Client: Which surface of the target does this antibody Fv cover? The target is the phosphocarrier protein HPr from Clostridia.

Target sequence: MVSEKVIVLNPTGLHARPAAQLIKTAAQFKSHIIISKDNQQGSAKSLIALLGLGIRQGTEITVMAEGPDEEDALSSLIELIRSGFGELKSY

Starting design: VH: EVQLVESGGGLVQPKGSLKLSCAASGFTFSSLAMNWVRQAPGKGLEWVARISSKKFNYVTYYADSVKDRFTISRDDSQSMLYLQMNNLKTEDTAMYYCVRIPYTYWGQGTSVTVSS VL: DIQMTQSPASLSASVGETVTITCRASGNIKNYLAWFQQKQGKSPQLLVYNANNLADGVPSRFSGSGSGTQYSLKINSLQPEDFGSYYCQHRDNKPSTFGGGTKLEIK

In silico complex, binder last:
């Protein structure tokens, strides 16, 4: 199992469109992938679970992955979240 | 936008050496594992080598066909991926692609021809 | 190790026809299979992931199906831009995970 903390930077947080993008990326991996916020968690492969976490801009979350491709799964999701889902201003 | 640009291909004689480069931009290069995939003329895709990210200690993996002849490396400060190819054989003739996980971003490729 | 056997190796078809390309795995790969399109002179592009999910921007005339060891890519009503090569890939950390490819040519 591998994990990393990340702060959600995009203005809309993990609402429907960013959550859908996260799920599409997560679905490419065999690993179990869990998003944690405080004492709540949900599968990164479930839209209902992700929306239920109420993740907004500025929220710190933990991404956890366990499985044969856990390193790539974690790294890919962290990079997607840090990129801001196409909502961050370019400089 | 993610960009991967390979260079360093060319014509080389058997038993010669060549070093390929891949310049990466548009993402945090140090955070992701990187791969080389090749395609011989008129043939299918063949995975060649992989190097893990800094977080996972830069572990390297090679296809049996290139083991002990090829070395994958990376320079995270310059966002560069490399493939050092030694003791080249005619069967190494191929287009070489730089590929980011999860295989959604591919470079344009650089051509290597091993011929006497 | 899982080996991927792709068929046919080449296929000729006319614009407007429907074609199916198949990929067989040597063991159960639990839908962790992708399909790529490669147009002549270009790098491969992702079409389908997780056996049946279309990648962004892929026309709905493409569809993936299958489970266990048997998978298919179907292209309905072929268009001129669909001719090229197609590869399946088992999404795993093991080397040599691609199928041998299918060249789709205009009849």
């Amino acid at each position: 199992m591998v994990s990393e903390k990340v702060i959600v930077l995009n203005p809309t947080g993990l609402h429907a469109r960013p959550a859908a993008q996260l799920i599409k990326t997560a679905a490419q991996f065999k690993s179990h992938i869990i998003i944690s916020k405080d004492n709540q968690q949900g599968s990164a492969k479930s839209l209902i679970a992700l929306l239920g976490l109420g993740i907004r801009q500025g929220t710190e979350i933990t991404v956890m992955a366990e499985g044969p491709d856990e390193e790539d799964a974690l790294s890919s999701l962290i990079e997607l979240i840090r990129s801001g889902f196409g909502e961050l201003k370019s400089y | 936008e993610v960009q991967l640009v390979e260079s360093g291909g060319g014509l080389v004689q058997p038993k010669g050496s060549l070093k390929l480069s891949c310049a990466a931009s548009g993402f945090t290069f140090s955070s992701l594992a990187m791969n080389w995939v090749r395609q011989a003329p008129g043939k299918g895709l063949e995975w060649v080598a992989r190097i893990s990210s800094k977080k996972f200690n830069y572990v390297t993996y090679y296809a049996d066909s290139v083991k002990d002849r090829f070395t994958i490396s990376r320079d995270d400060s310059q966002s560069m991926l490399y493939l050092q190819m030694n003791n080249l054989k005619t069967e190494d003739t191929a287009m070489y692609y730089c590929v980011r996980i999860p295989y959604t971003y591919w470079g344009q490729g650089t051509s290597v021809t091993v011929s006497s | 190790d899982i080996q991927m056997t792709q068929s046919p190796a080449s296929l000729s078809a006319s614009v407007g026809e429907t074609v199916t390309i198949t990929c067989r795995a040597s063991g159960n790969i639990k839908n962790y299979l992708a399909w790529f399109q490669q147009k002549q002179g270009k790098s491969p592009q992702l079409l389908v992931y997780n056996a049946n999910n279309l990648a962004d921007g892929v026309p709905s005339r493409f569809s993936g199906s299958g489970s266990g060891t048997q998978y298919s890519l179907k292209i309905n009503s072929l268009q001129p831009e669909d001719f090229g090569s197609y590869y399946c890939q088992h999404r795993d950390n093991k080397p040599s995970t691609f199928g041998g490819g299918t060249k789709l040519e205009i009849k």

Consultant: It covers a mostly helical face. VH lies along an acidic helix bearing target E71, D72, S75 and E79, and reaches V2 on a nearby strand. VL meets target K24, A27 and Q28 on another helix, and K30 in the following loop. Numbering is sequential along each chain, not by an antibody scheme. Every structure here, and every gain, loss or tie, is a computed estimate rather than a measurement.

Client: Each step changes the best design so far, which we call the reference. Is predicted binding impaired by VH R100->W?

Consultant: Yes, it is impaired. This CDR-H3 arginine only grazes target E79, whereas tryptophan rests against it. VH R50 and S53 gain polar contacts with target E71, but VH L32 loses its contact with E79. The bulky ring may crowd out a useful neighbour.

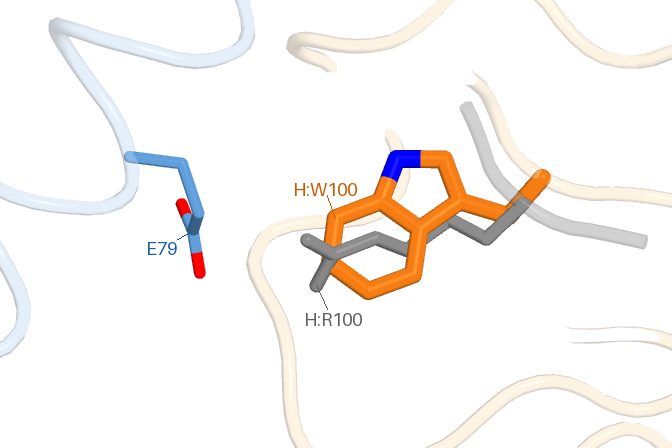
VH R100->W beside target E79, with the old side chain gray, the new one orange and target residues blue. Dashes in these pictures mark polar contacts in a single prediction; the text counts only contacts that most of the models share.

Client: Is VL Y32->K an improvement over the reference?

Consultant: No, it is predicted to be a long way backward. The CDR-L1 tyrosine lies against target K30. The variant cannot be placed reliably, so its contacts are unknown, but putting one lysine beside another plausibly trades packing for repulsion.

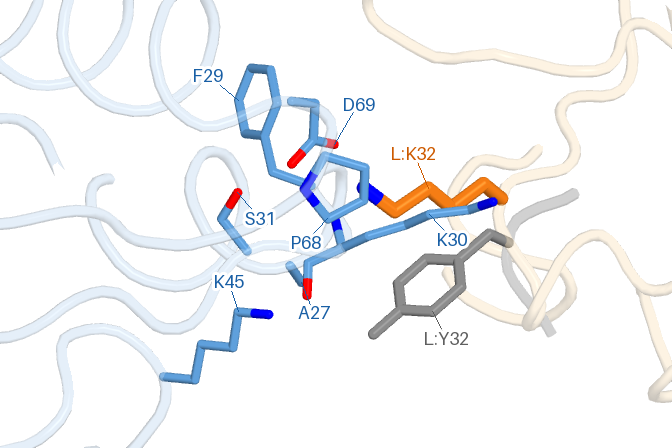
VL Y32->K laid onto the earlier design's pose, near target residues including F29, K30, P68 and D69.

Client: Claim: VH F56->G makes a better predicted binder than the reference. Agree or disagree?

Consultant: Disagree; it is expected to bind worse. The CDR-H2 ring sits against target V2 and E71, and glycine, having no side chain, keeps no lasting contact. A new salt bridge from VH K55 to target E4 apparently cannot replace that packing.

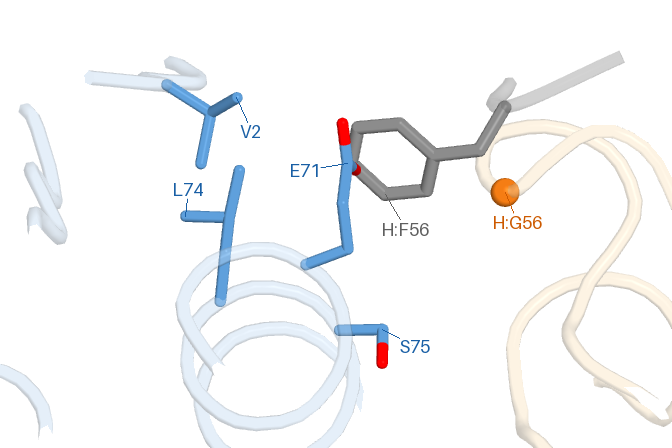
VH F56->G with target V2, E71, L74 and S75.

Client: Does VH L32->F weaken or strengthen modelled binding?

Consultant: Neither; it holds steady, and leucine stays. In CDR-H1, leucine covers target S75 and E79. Phenylalanine keeps both and adds S76, while VH R50 gains a salt bridge to target E71. Either hydrophobic side chain seems adequate, and the extra contacts bring no clear benefit.

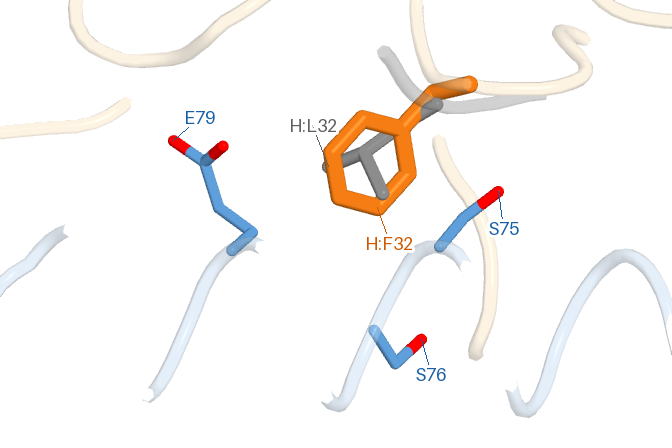
VH L32->F with target S75, S76 and E79.

Client: Is VH T28->K a gain-of-affinity substitution in the predictions?

Consultant: No, computed affinity is about unchanged, so threonine stays. This CDR-H1 residue hydrogen-bonds to target E79 through both backbone and side chain. Lysine keeps only the backbone bond and brings its positive charge near target R82, which may cancel any attraction to E79.

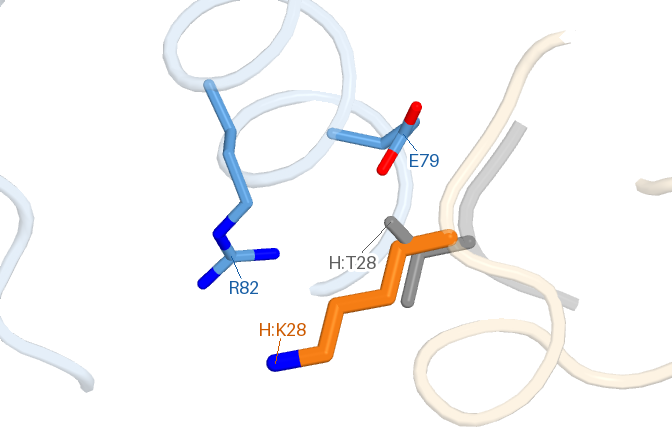
VH T28->K with target E79 and R82.

Client: Should VL Y32->L be considered a downgrade from the reference?

Consultant: No, it is predicted to be essentially a lateral move, and tyrosine remains. Leucine still lies against target K30 and also reaches P68. Elsewhere, VH K55 meets target E4 and VL N93 meets target E71. This position seems to need uncharged bulk, with the aromatic ring optional.

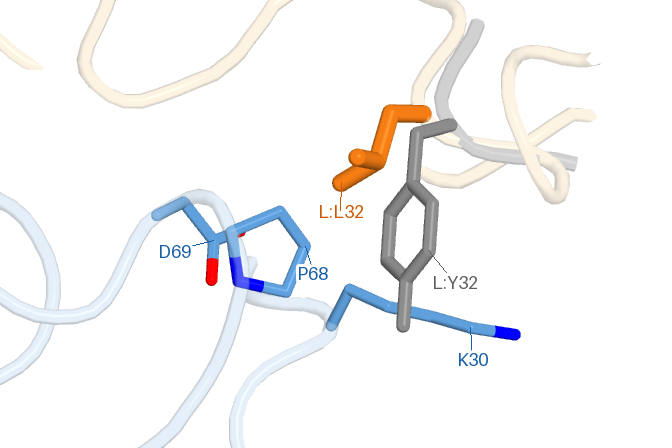
VL Y32->L with target K30, P68 and D69, the old binder laid onto the new pose.

Client: Is computed binding impaired by VH I101->N?

Consultant: Yes, it suffers. The CDR-H3 isoleucine presses against target D72. Asparagine keeps that contact and even adds a hydrogen bond to it. An amide must shed water to enter an interface, however, and the new bond may not repay that cost.

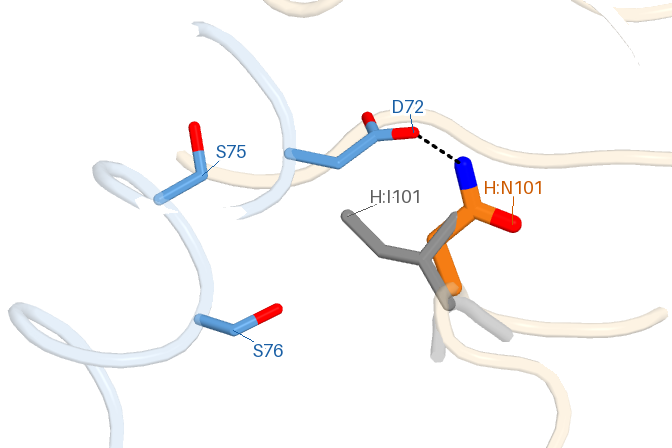
VH I101->N with target D72, S75 and S76.

Client: Does VL K30->D improve on the reference?

Consultant: Yes, it is a predicted improvement and becomes the reference. The CDR-L1 lysine has no stable target contact, while aspartate just brushes the target's own K30. VH S31 and K55 settle against target E79 and E4 respectively, though VH T28 loses its side-chain bond to E79. A better charge match with target K30 may help, but so faint a contact leaves the cause uncertain.

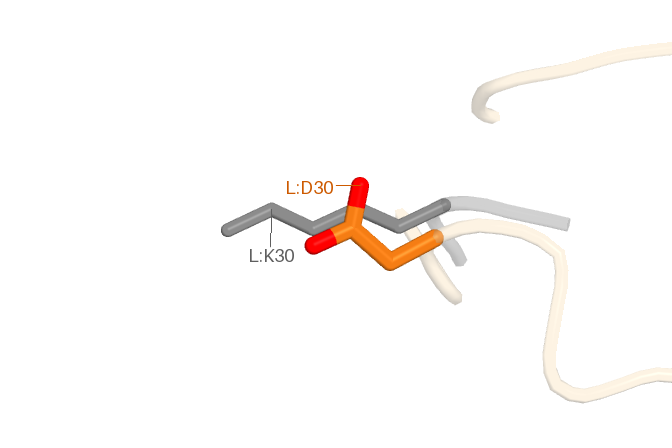
VL K30->D, the old binder laid onto the new pose, with no target residue close enough to draw.

Client: Claim: VL D30->W makes a better predicted binder than the reference. Agree or disagree?

Consultant: Disagree; it is expected to bind far worse. Tryptophan loses the light touch on target K30 and finds no steady partner. The binder shifts its pose, and VH S31 no longer packs against target E79. Simply being rid of lysine appears insufficient; aspartate's charge or small size may matter.

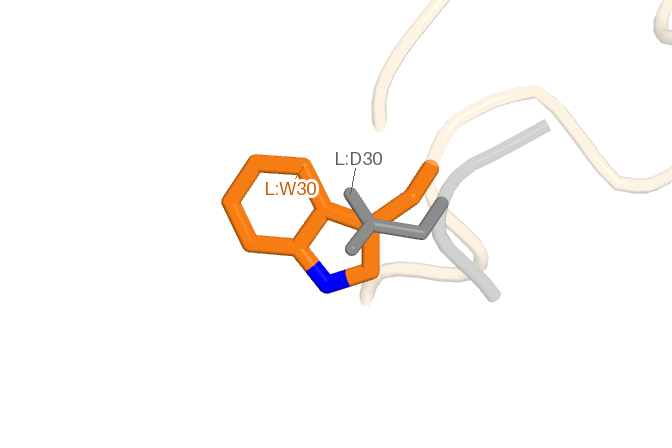
VL D30->W, the old binder laid onto the new pose, with no target residue within drawing range.

Client: Does VH L32->N weaken or strengthen modelled binding?

Consultant: It weakens it greatly. Asparagine only skims target S75 and E79, where leucine sits snugly. Packing is also lost between VH S31 and target E79, and between VL Y49 and target A27, although VH R50 gains a salt bridge to target E71. Since phenylalanine is tolerated, the likely problem is losing nonpolar bulk.

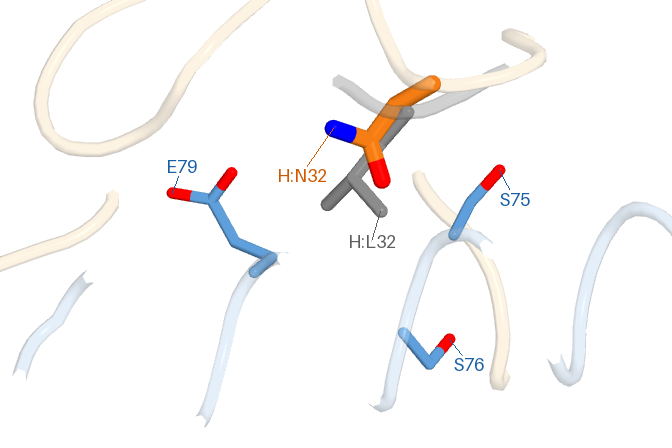
VH L32->N with target S75, S76 and E79.

Client: Is VH T28->F a gain-of-affinity change in the predictions?

Consultant: Yes, computed affinity improves, and this is the new reference. Threonine by now offers only its backbone bond to target E79. Phenylalanine keeps that and spreads across E79, R82 and S83. New hydrogen bonds also join VH S31 to target R82, and VL N93 to the backbone of target E71. Glutamate and arginine have carbon-rich stems, which probably make a good bed for a ring.

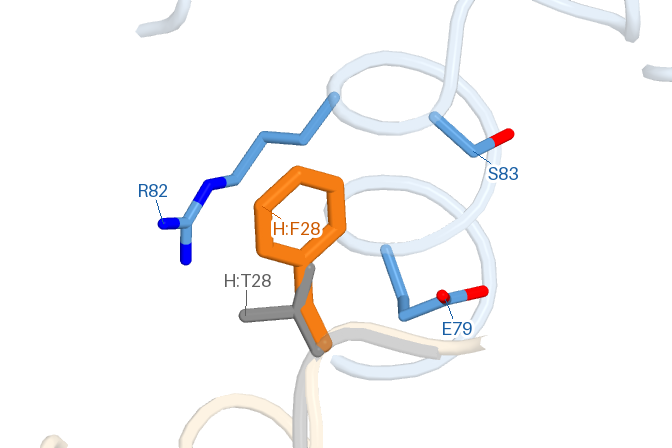
VH T28->F with target E79, R82 and S83.

Client: I would like to know whether VH I101->G counts as a downgrade.

Consultant: Yes, a predicted downgrade. Glycine hardly reaches target D72, and although VH P102 now leans on that residue, it apparently cannot stand in for isoleucine. Together with the asparagine result, this suggests a need for a nonpolar side chain, even beside an acid.

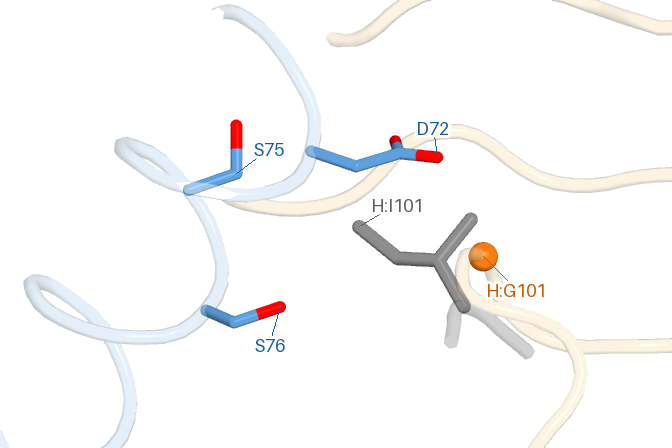
VH I101->G with target D72, S75 and S76.

Client: Is predicted binding impaired by VH F56->L?

Consultant: Yes, severely. Leucine keeps the contact with target E71 but loses V2. VH K55 gains a salt bridge to target E4 while leaving L74, and VL N93 loses its hold on target E71. Glycine and leucine both give up V2, so the ring's reach and flat shape probably matter beyond hydrophobicity alone.

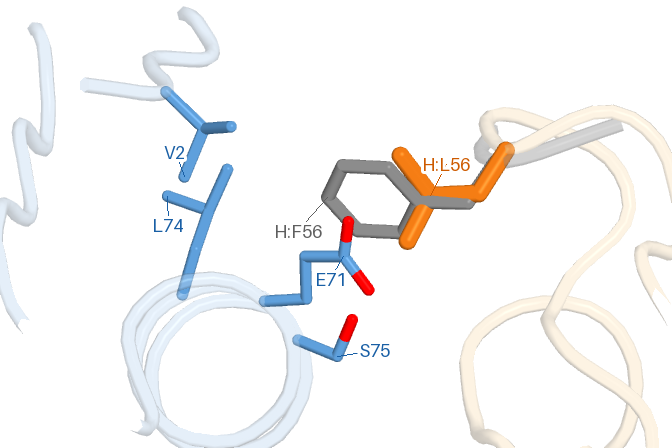
VH F56->L with target V2, E71, L74 and S75.

Client: Is VH L32->V an improvement over the reference?

Consultant: No, it is modelled as a setback. Valine touches target S75 and E79, as leucine does. VH R100 gains a salt bridge to target E79 and VL Y32 a hydrogen bond to target D69, while VL N93 loses its bond to the target E71 backbone. These contacts do not clearly explain the loss; the shorter side chain may fill the space less well.

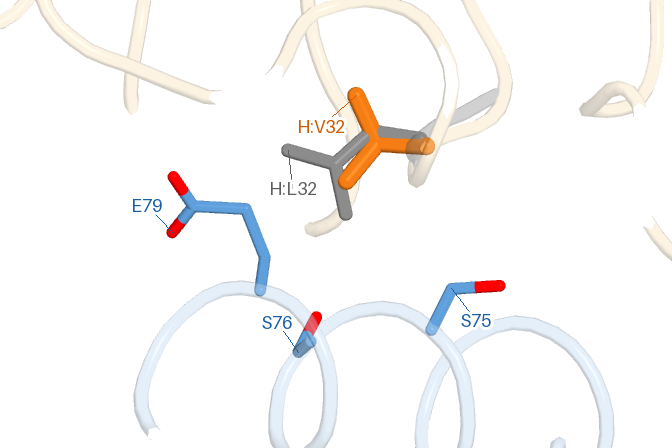
VH L32->V with target S75, S76 and E79.

Client: Claim: VH S31->Q makes a better predicted binder than the reference. Agree or disagree?

Consultant: Agree, it is expected to bind better and becomes the reference. The CDR-H1 serine has a backbone hydrogen bond to target S75, a hydrogen bond to R82 and packing against E79. Glutamine keeps these, adds a hydrogen bond to target E4, and lies along S75 and I78. Its length seems to let it link helix and strand, outweighing the lost bond from VL N93 to the target E71 backbone.

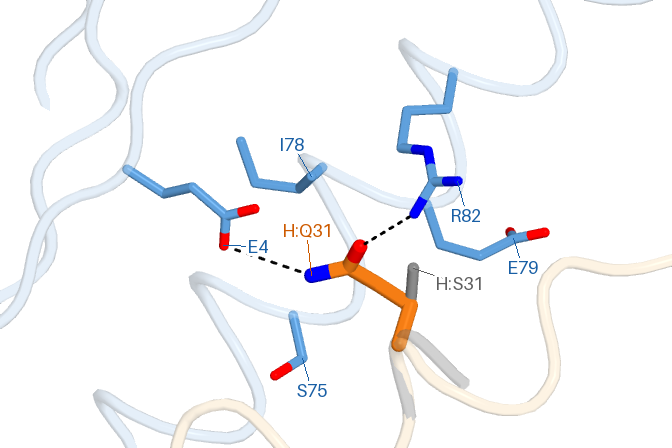
VH S31->Q with target E4, S75, I78, E79 and R82.

Client: Does VH F28->T weaken or strengthen computed binding?

Consultant: It weakens it, so phenylalanine stays. Threonine retains the backbone bond to target E79 but gives up the packing across E79, R82 and S83. VH Q31 also loses its bond to target E4, although VL Y32 gains contacts with target D69. The reversal suggests that the ring still contributes with glutamine nearby.

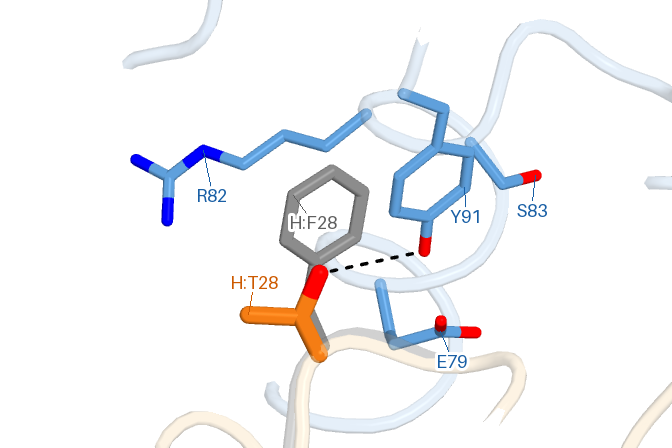
VH F28->T with target E79, R82, S83 and Y91.

Client: Which design is best overall?

Consultant: The one carrying VL K30->D, VH T28->F and VH S31->Q. It is predicted to bind far better than the start, and its interface is modelled with confidence.

Final design: VH: EVQLVESGGGLVQPKGSLKLSCAASGFFFSQLAMNWVRQAPGKGLEWVARISSKKFNYVTYYADSVKDRFTISRDDSQSMLYLQMNNLKTEDTAMYYCVRIPYTYWGQGTSVTVSS VL: DIQMTQSPASLSASVGETVTITCRASGNIDNYLAWFQQKQGKSPQLLVYNANNLADGVPSRFSGSGSGTQYSLKINSLQPEDFGSYYCQHRDNKPSTFGGGTKLEIK

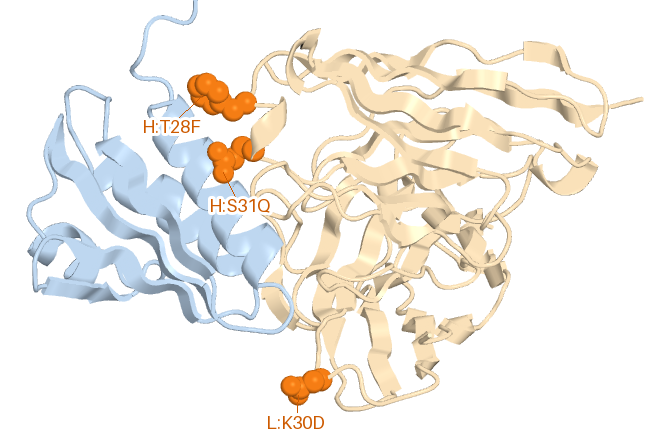
The whole final complex, with the target pale blue, the binder pale orange and side chains that differ from the start as orange spheres.

Client: What does this target want from a binder?

Consultant: The predictions favor nonpolar packing along its acidic helix. That means an aromatic ring at VH 28 over target E79, R82 and S83, leucine or phenylalanine at VH 32, isoleucine at VH 101 against target D72, and phenylalanine at VH 56 spanning target V2 and E71. At VH 31 they favor glutamine, which both packs and hydrogen-bonds. Near target K30, they favor tyrosine or leucine at VL 32 and aspartate at VL 30. Salt bridges from VH R50 to target D72 and from VL D56 to target K24 appear in both the starting and final designs, though no step tests them.

The predictions argue against lysine at VL 30 or 32, tryptophan at VL 30 or VH 100, and smaller or more polar replacements at VH 32, 56 and 101. On this surface, an added hydrogen bond or salt bridge seldom appears to make up for lost packing.